# Designing a minibinder against the flagellar protein FlgN

How does one small protein match a surface that is both greasy and charged? This site on FlgN, a flagellar protein from Eubacteriales, consists mostly of helices that mix leucine, isoleucine and methionine with acidic and basic residues. A binder must cover the hydrocarbon without stranding those charges away from water.

The target sequence: MRAPESLIPVLEQLCTVLEQLCQVEADKLTVISADHPDQLESLLNDENMLLLQLRGLDKKRSDLLRKSGLEGLTFRQILMQEDSEEAVALLSPILERLSSQAEKLKKIKGGTDRLIRIRMKQLEQRLSGAKQSDPHVYDKYV

The 88-residue starting binder: KKKKKKIKKLLYHLFLLLLLLFHQYKRYKEYKKEIKKEAKKKGLTEDEVKKQNGFFFLDILVDPKDKDVEKLFKKALYLYKSYKKIFK

Predicted starting complex, target first:
């Protein structure tokens, strides 16, 4: 196997962290809708810890690939470097799962970002209406 | 009375969004700082570093609309401070 065997547990741990991030991102949607501030702070702390793990695992992956002369290659290109069908059969499912989880997270994050932008616009409009109905508030912004 | 209670609730929702935007803004700044640091270390352009640096990290943190996160955060912070000062 051209890819180092120590890459496999790193890729599996990346999959696990991405799954946990998907859940955290989905939970953000719930917290924004349900107005649960105590849960939001804990959720953001969990997210930060998972992102630190993701960065560490991604650096391990990059370092292992660099030492093996595979740095900068895509998953498809890494699989093309393998000489045996057994190596491809071992790596391909893990790399496919990893790509699927990363794509899922990007999709969920895109939805969360859109909701945040919509809610920001709605709150700005409602607060501007309240500001205009209070002459004292209006004077402070001229 | 009823109007002030409604505004207090709106400020609370704005505070929740401000927390979310702050975390996104902080991550975007840390990402930019790390890309700049790595580019200097390797003698590469920032674009070359983005292509080399961990493809999962880039796929999650590098979003073309992340440039707008700083603007949204600063706008939310301005609104929160302005209305909190009035209704403290």

Every structure and binding outcome here is predicted by computation, not measured. Each mutant is made from the parent, the best design so far, and replaces it only by outperforming it. Mutations are always in the binder, and the residues they touch are the target's.

1. What do L21Y and K75R do, when L21 touches target I116 and K75 meets M120 and pairs with E124? Predicted affinity decreases. Y21 still touches I116 and R75 keeps the salt bridge, but binder Q24 loses its hydrogen bond to D113. Added bulk may disturb the fit.

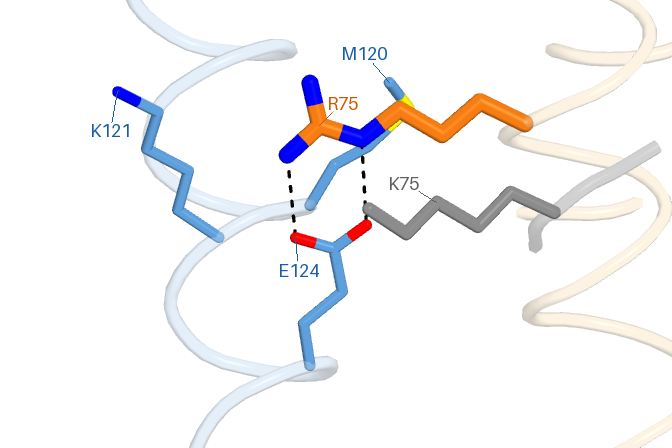
K75R beside target M120 and E124, with the old side chain gray, the new one orange and target residues blue. Only one of the repeated predictions is pictured each time, with dashes for its possible hydrogen bonds; only those that persist from model to model count as bonds in the text.

2. Binder F55 rests on target F75, while F57 grazes D58. What follows from F55N and F57L? Predicted affinity holds steady. N55 has no lasting partner, but L57 meets L54 and D58, so loss and gain may cancel.

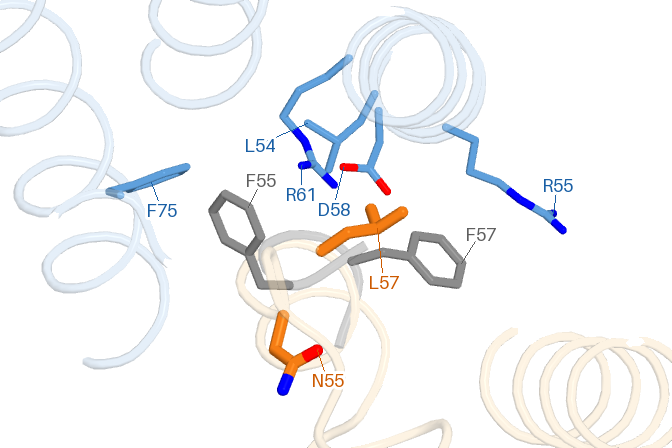
F55N and F57L with target L54, D58 and F75.

3. L10 lies against target L123, R126 and L127, and L20 against K28, I32, L40 and I116. How do L10F and L20E fare? The mutant matches the parent in silico. F10 touches L123 and Y141. E20 pairs with K28 but approaches E47, whose repulsion may offset the attraction.

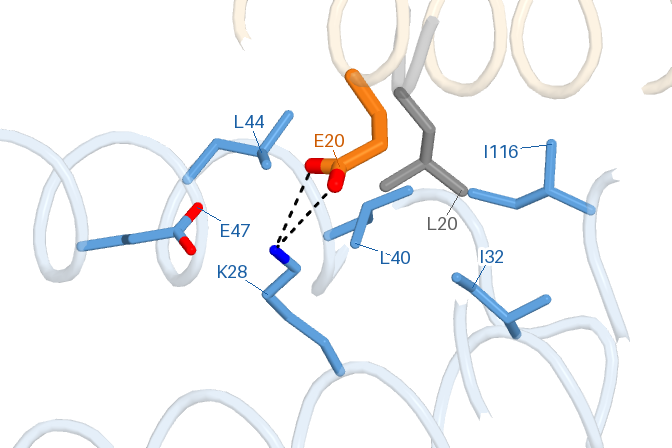
L20E among target K28, L44, E47 and I116.

4. What if L10F comes with Y83S, replacing a tyrosine that touches target L127 and K131 and hydrogen-bonds to the L127 backbone? Predicted affinity barely moves. F10 keeps L123 and R126, and S83 only brushes L127. Binder I86 now covers that leucine, perhaps compensating.

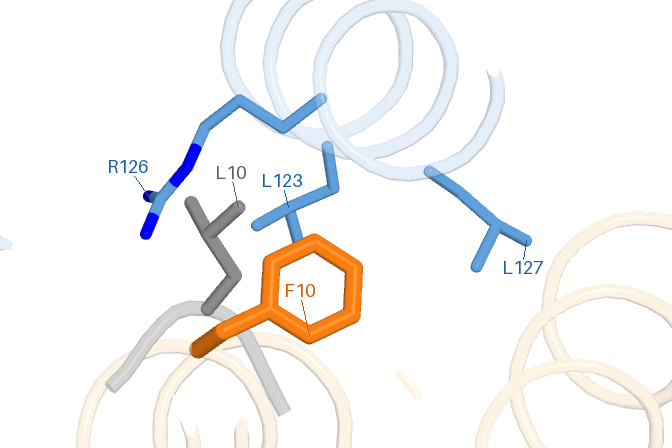
L10F beside target L123, R126 and L127.

5. Y12 touches target P37, F55 touches F75, and I60 touches L105. What comes of Y12K, F55L and I60G? The mutant ties with the parent in silico. All three contacts fade, but binder D63 and D66 no longer sit near target D113, which may relieve repulsion.

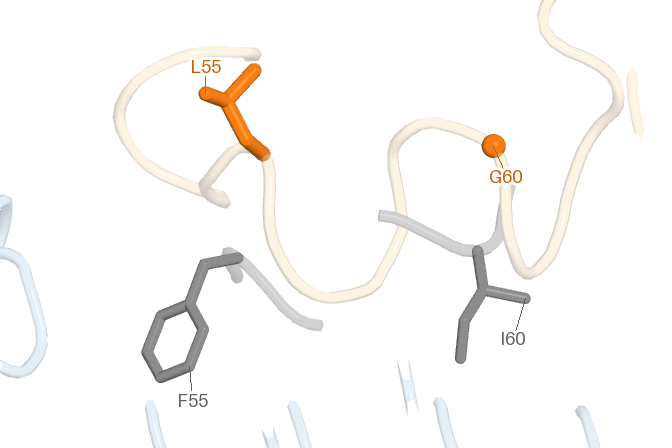
F55L and I60G, with the old binder laid onto the new pose.

6. D59 hardly reaches target K106. What happens when D59I joins L20I, near I32, and Y83F, near L127? Predicted affinity stays level. I59 meets L18, A102 and L105, I20 keeps its hydrophobic partners, and F83 lies on R126 and L127 without the hydrogen bond. The contacts do not explain why the extra packing brings no gain.

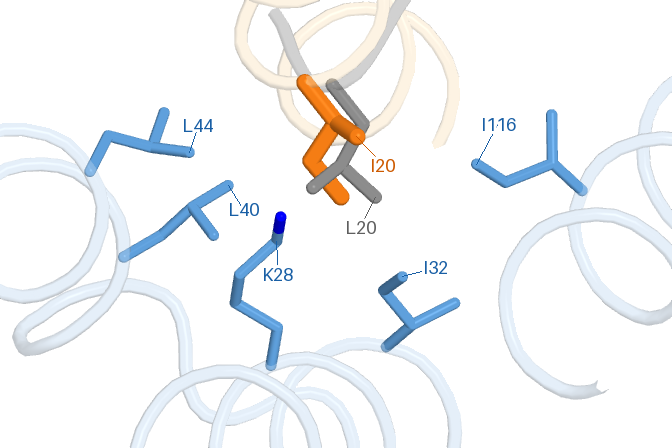
L20I among target I32, L40 and I116.

7. How does K75R, opposite target E124, behave alongside L16A, which shortens a leucine covering P37 and L40? There is no clear change in silico. A16 barely reaches either partner, while R75 keeps the salt bridge. Since arginine is tolerated here, L21Y becomes the likelier cause of the first mutant's decline.

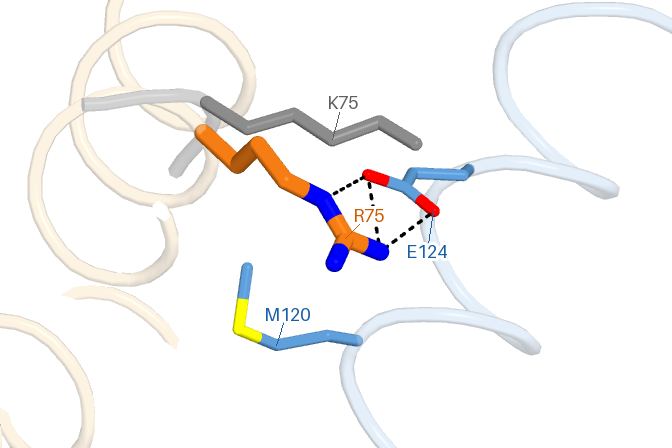
K75R with target M120 and E124.

8. K42 skims target E71, and S82 has no steady partner. Do K42R and S82M shift the balance? Predicted affinity remains about the same. R42 forms a salt bridge with E71 and M82 touches L127, but these contacts may be too peripheral to matter.

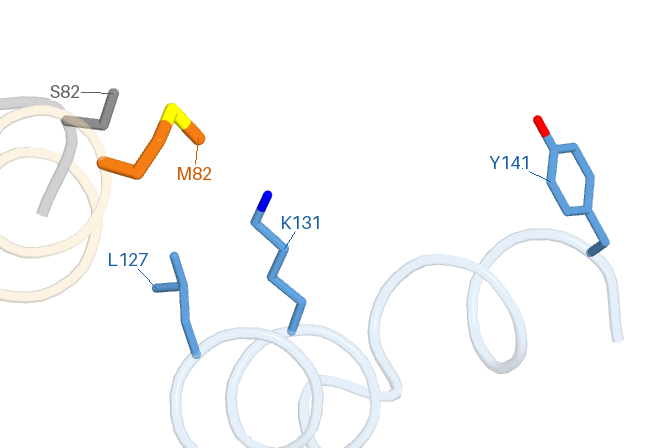
S82M near target L127, K131 and Y141.

9. K3 has no steady contact, H13 hydrogen-bonds to target D35, and Y83 leans on L127 and K131. What about K3D, H13W and Y83T? The mutant performs like the parent in silico. D3 stays unengaged, and W13 keeps the D35 bond while adding I32 and R119. T83 gives up most of its packing, possibly cancelling that gain.

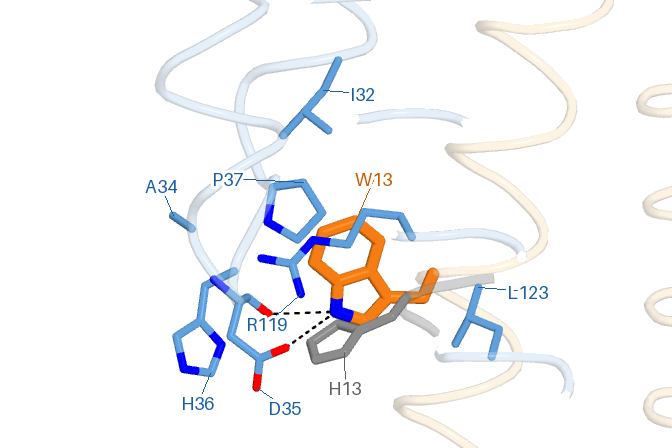
H13W among target I32, D35, R119 and L123.

10. With L21 on target I116 and A76 on M120, what do L21I and A76P bring? Predicted affinity is essentially unchanged. Both contacts survive and I21 also reaches M120, though the pose shifts. Proline usually strains a helix, yet no net penalty appears. The starting design is still the parent.

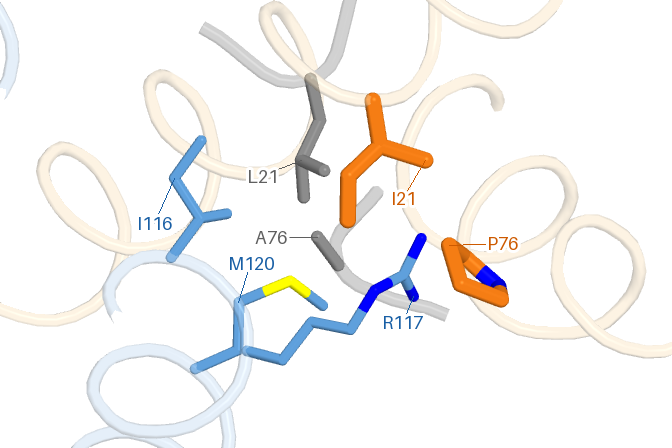
L21I and A76P beside target I116, R117 and M120.

11. L10 and Y83 both contact the target helix around L127, while loop residue Q52 has no regular partner. How do L10Y, Q52N and Y83F perform? Predicted affinity increases, and this mutant becomes the parent. Y10 hydrogen-bonds to R126, F83 covers L123, R126 and L127, and N52 grazes G72. Earlier mutants carrying F10 or F83 were neutral, so the Y10 hydroxyl plausibly contributes, although no mutation is isolated.

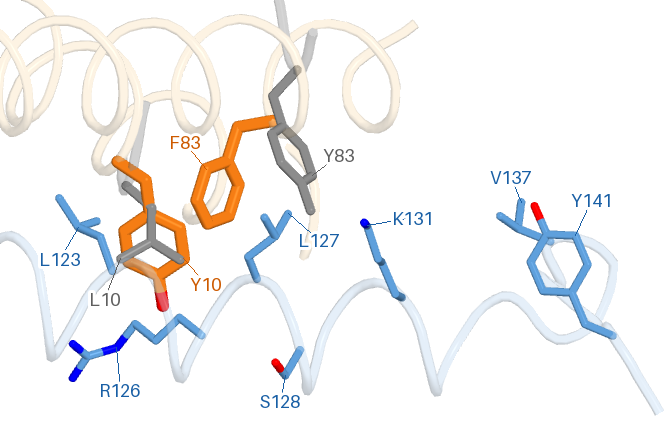
L10Y and Y83F around target L123, R126 and L127.

12. L16 covers target P37 and L40, while L61 touches L51 and makes a backbone hydrogen bond to K109. What does trimming them with L16V and L61A do? The mutant outperforms the parent in silico, and both mutations carry forward. V16 sits on I32 and L40, while A61 only brushes its partners. Smaller side chains may let the helices settle better, but either mutation could be responsible.

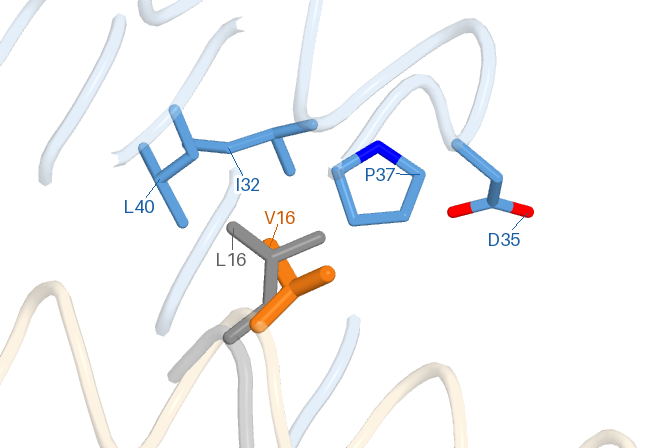
L16V among target I32, P37 and L40.

13. F56 now rests on target L98, and K75 still meets M120 and E124. Where do F56I and K75G lead? Predicted affinity decreases. I56 keeps L98 and adds a backbone hydrogen bond to D58, but G75 loses the salt bridge and most packing. That loss, with glycine's tendency to loosen helices, is the likelier cause.

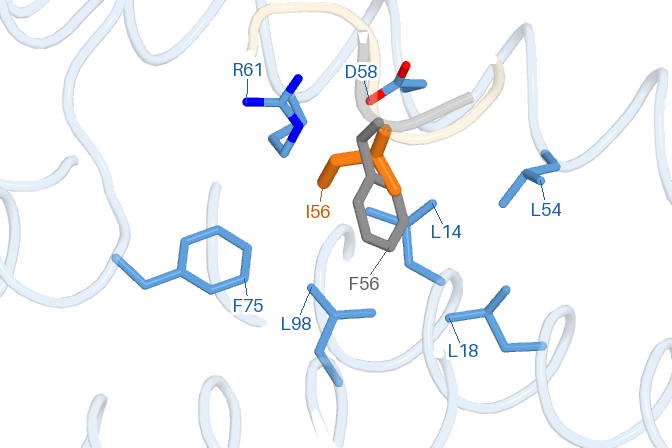
F56I near target D58, F75 and L98.

14. L17 contacts target I116, R119 and M120; R27 engages E47, N48 and L51; L79 covers M120, E124 and L127. What results from L17Y, R27Y and L79A? The mutant underperforms in silico. The pose shifts, and Y17 gains partners including D35, but Y27 loses the polar links and A79 the packing. Binder Y10 also loses its bond to R126. These losses probably outweigh the new contacts.

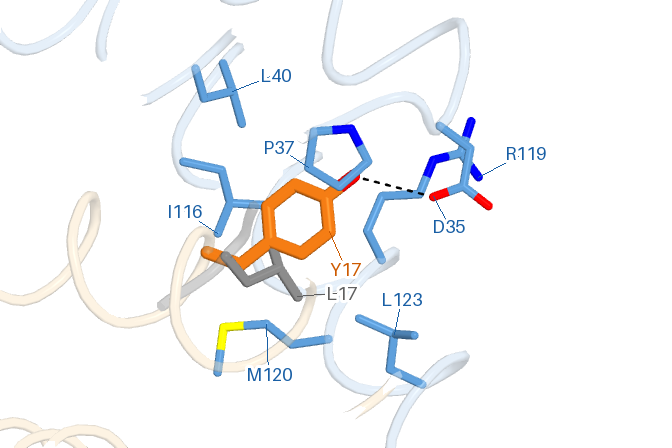
L17Y among target D35, I116, R119 and M120.

15. Q24 skims target I116, K42 has no steady partner, and F56 touches L98. How does the interface take Q24W, K42R and F56W? Predicted affinity decreases. W24 lies against charged D113, R42 barely reaches E71, and W56 leaves L98. Binder F57 also loses its backbone bond to D58, suggesting that the large rings disrupt their neighbours.

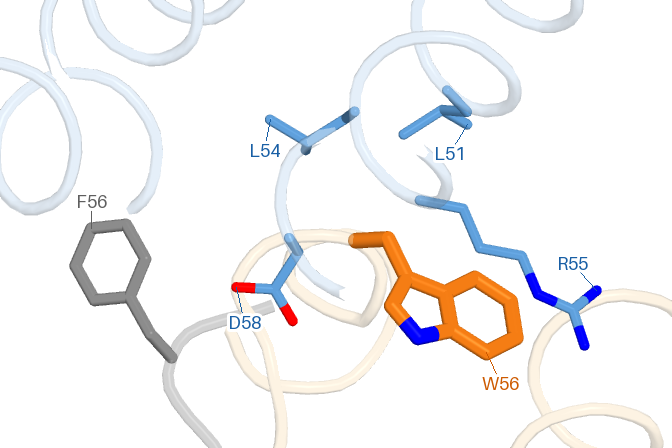
F56W near target L54 and D58, with the old binder laid onto the new pose.

16. Y12 contacts target D35 and P37, F57 lies along L54, R55 and D58, and L72 touches R117. What is the effect of Y12K, F57Q and L72E? In silico, the mutant underperforms. The pose shifts, K12 keeps only P37, E72 stays on R117, and Q57 disengages. Losing the aromatic ring may matter most, though the other mutations could contribute.

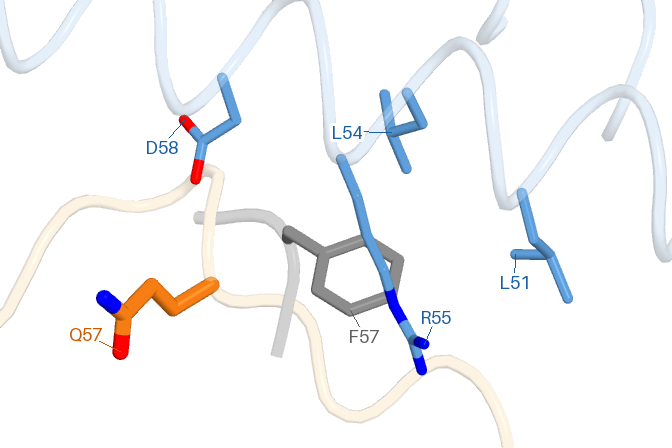
F57Q with target L54, R55 and D58.

17. Y10 hydrogen-bonds to target R126, and I60 now sits against L18 and A102. What happens with Y10L and I60G? Predicted affinity decreases. L10 keeps the packing without the bond, G60 loses both partners, and binder F57 slips off L54 and D58. I60G was tolerated in the fifth mutant, so the cost may lie in the missing hydroxyl or in this parent's different packing.

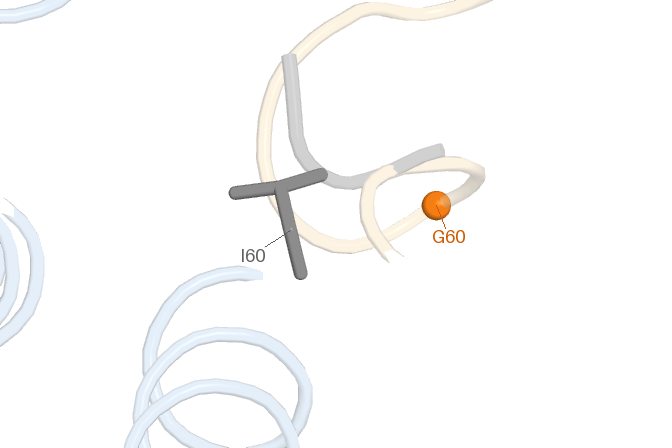
I60G, with the old binder laid onto the new pose.

18. E34 pairs with target R55, and I60 touches L18 and A102. What do E34Q and I60T change? This mutant underperforms the parent in silico. Neutral Q34 cannot keep the salt bridge, T60 finds no lasting partner, and binder F57 leaves L54 and D58 as the pose shifts. Both original residues may help hold this region in place.

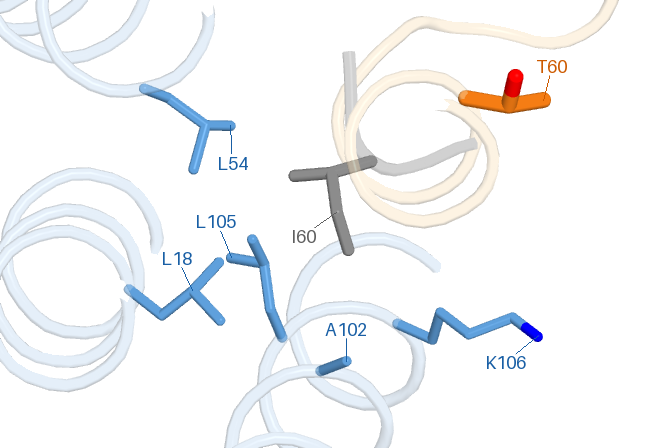
I60T near target L18, A102 and L105.

19. H13 hydrogen-bonds to target D35, and L20 touches K28, I32 and L40. How do H13Q and L20I fare? Predicted affinity increases, and both are kept. Q13 preserves the D35 bond and adds R119, I20 retains I32 and L40, and binder F57 reaches A102. L20I appeared earlier in a neutral mutant, which hints at a role for glutamine, but the backgrounds differ.

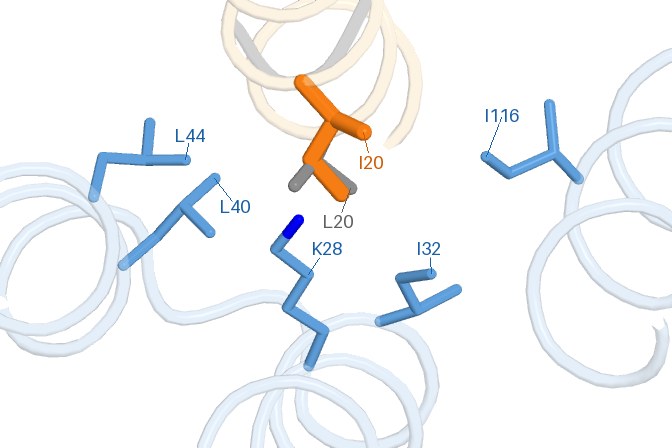
L20I beside target K28, I32 and L40.

This last mutant is the best overall. Carrying L10Y, H13Q, V16 in place of L16, L20I, Q52N, L61A and Y83F, it far outperforms the start in silico, and its interface is predicted with confidence.

Its sequence: KKKKKKIKKYLYQLFVLLLILFHQYKRYKEYKKEIKKEAKKKGLTEDEVKKNNGFFFLDIAVDPKDKDVEKLFKKALYLYKSFKKIFK

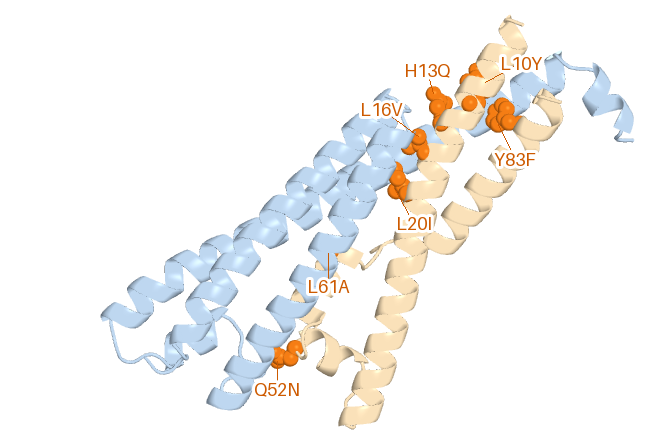
The final complex, with the target pale blue, the binder pale orange and side chains that differ from the start as orange spheres.

So what does FlgN want from a binder? Along the binder's first helix, the predictions favor compact hydrophobic residues at 16 and 20 against target I32 and L40, and aliphatic ones at 17 and 21 against I116. Polar side chains flank this core: binder Y10, Q13 and R27 hydrogen-bond to target R126, D35 and N48 respectively, and binder E34 pairs with R55.

In the third helix, they favor an aromatic F57, which settles among target L14, L18, L54 and L98, and a hydrophobic I60, while the nearby backbone bonds to target D58. In the fourth, they favor a positive charge at 75 opposite target E124, with binder L79 and F83 covering L127.

The predictions disfavor mutants that put large rings at binder positions 17, 21 or 24, make 57 or 60 polar, shrink 79, or remove the charges at 27, 34 or 75. Because those mutations all came with others, each warning remains an inference.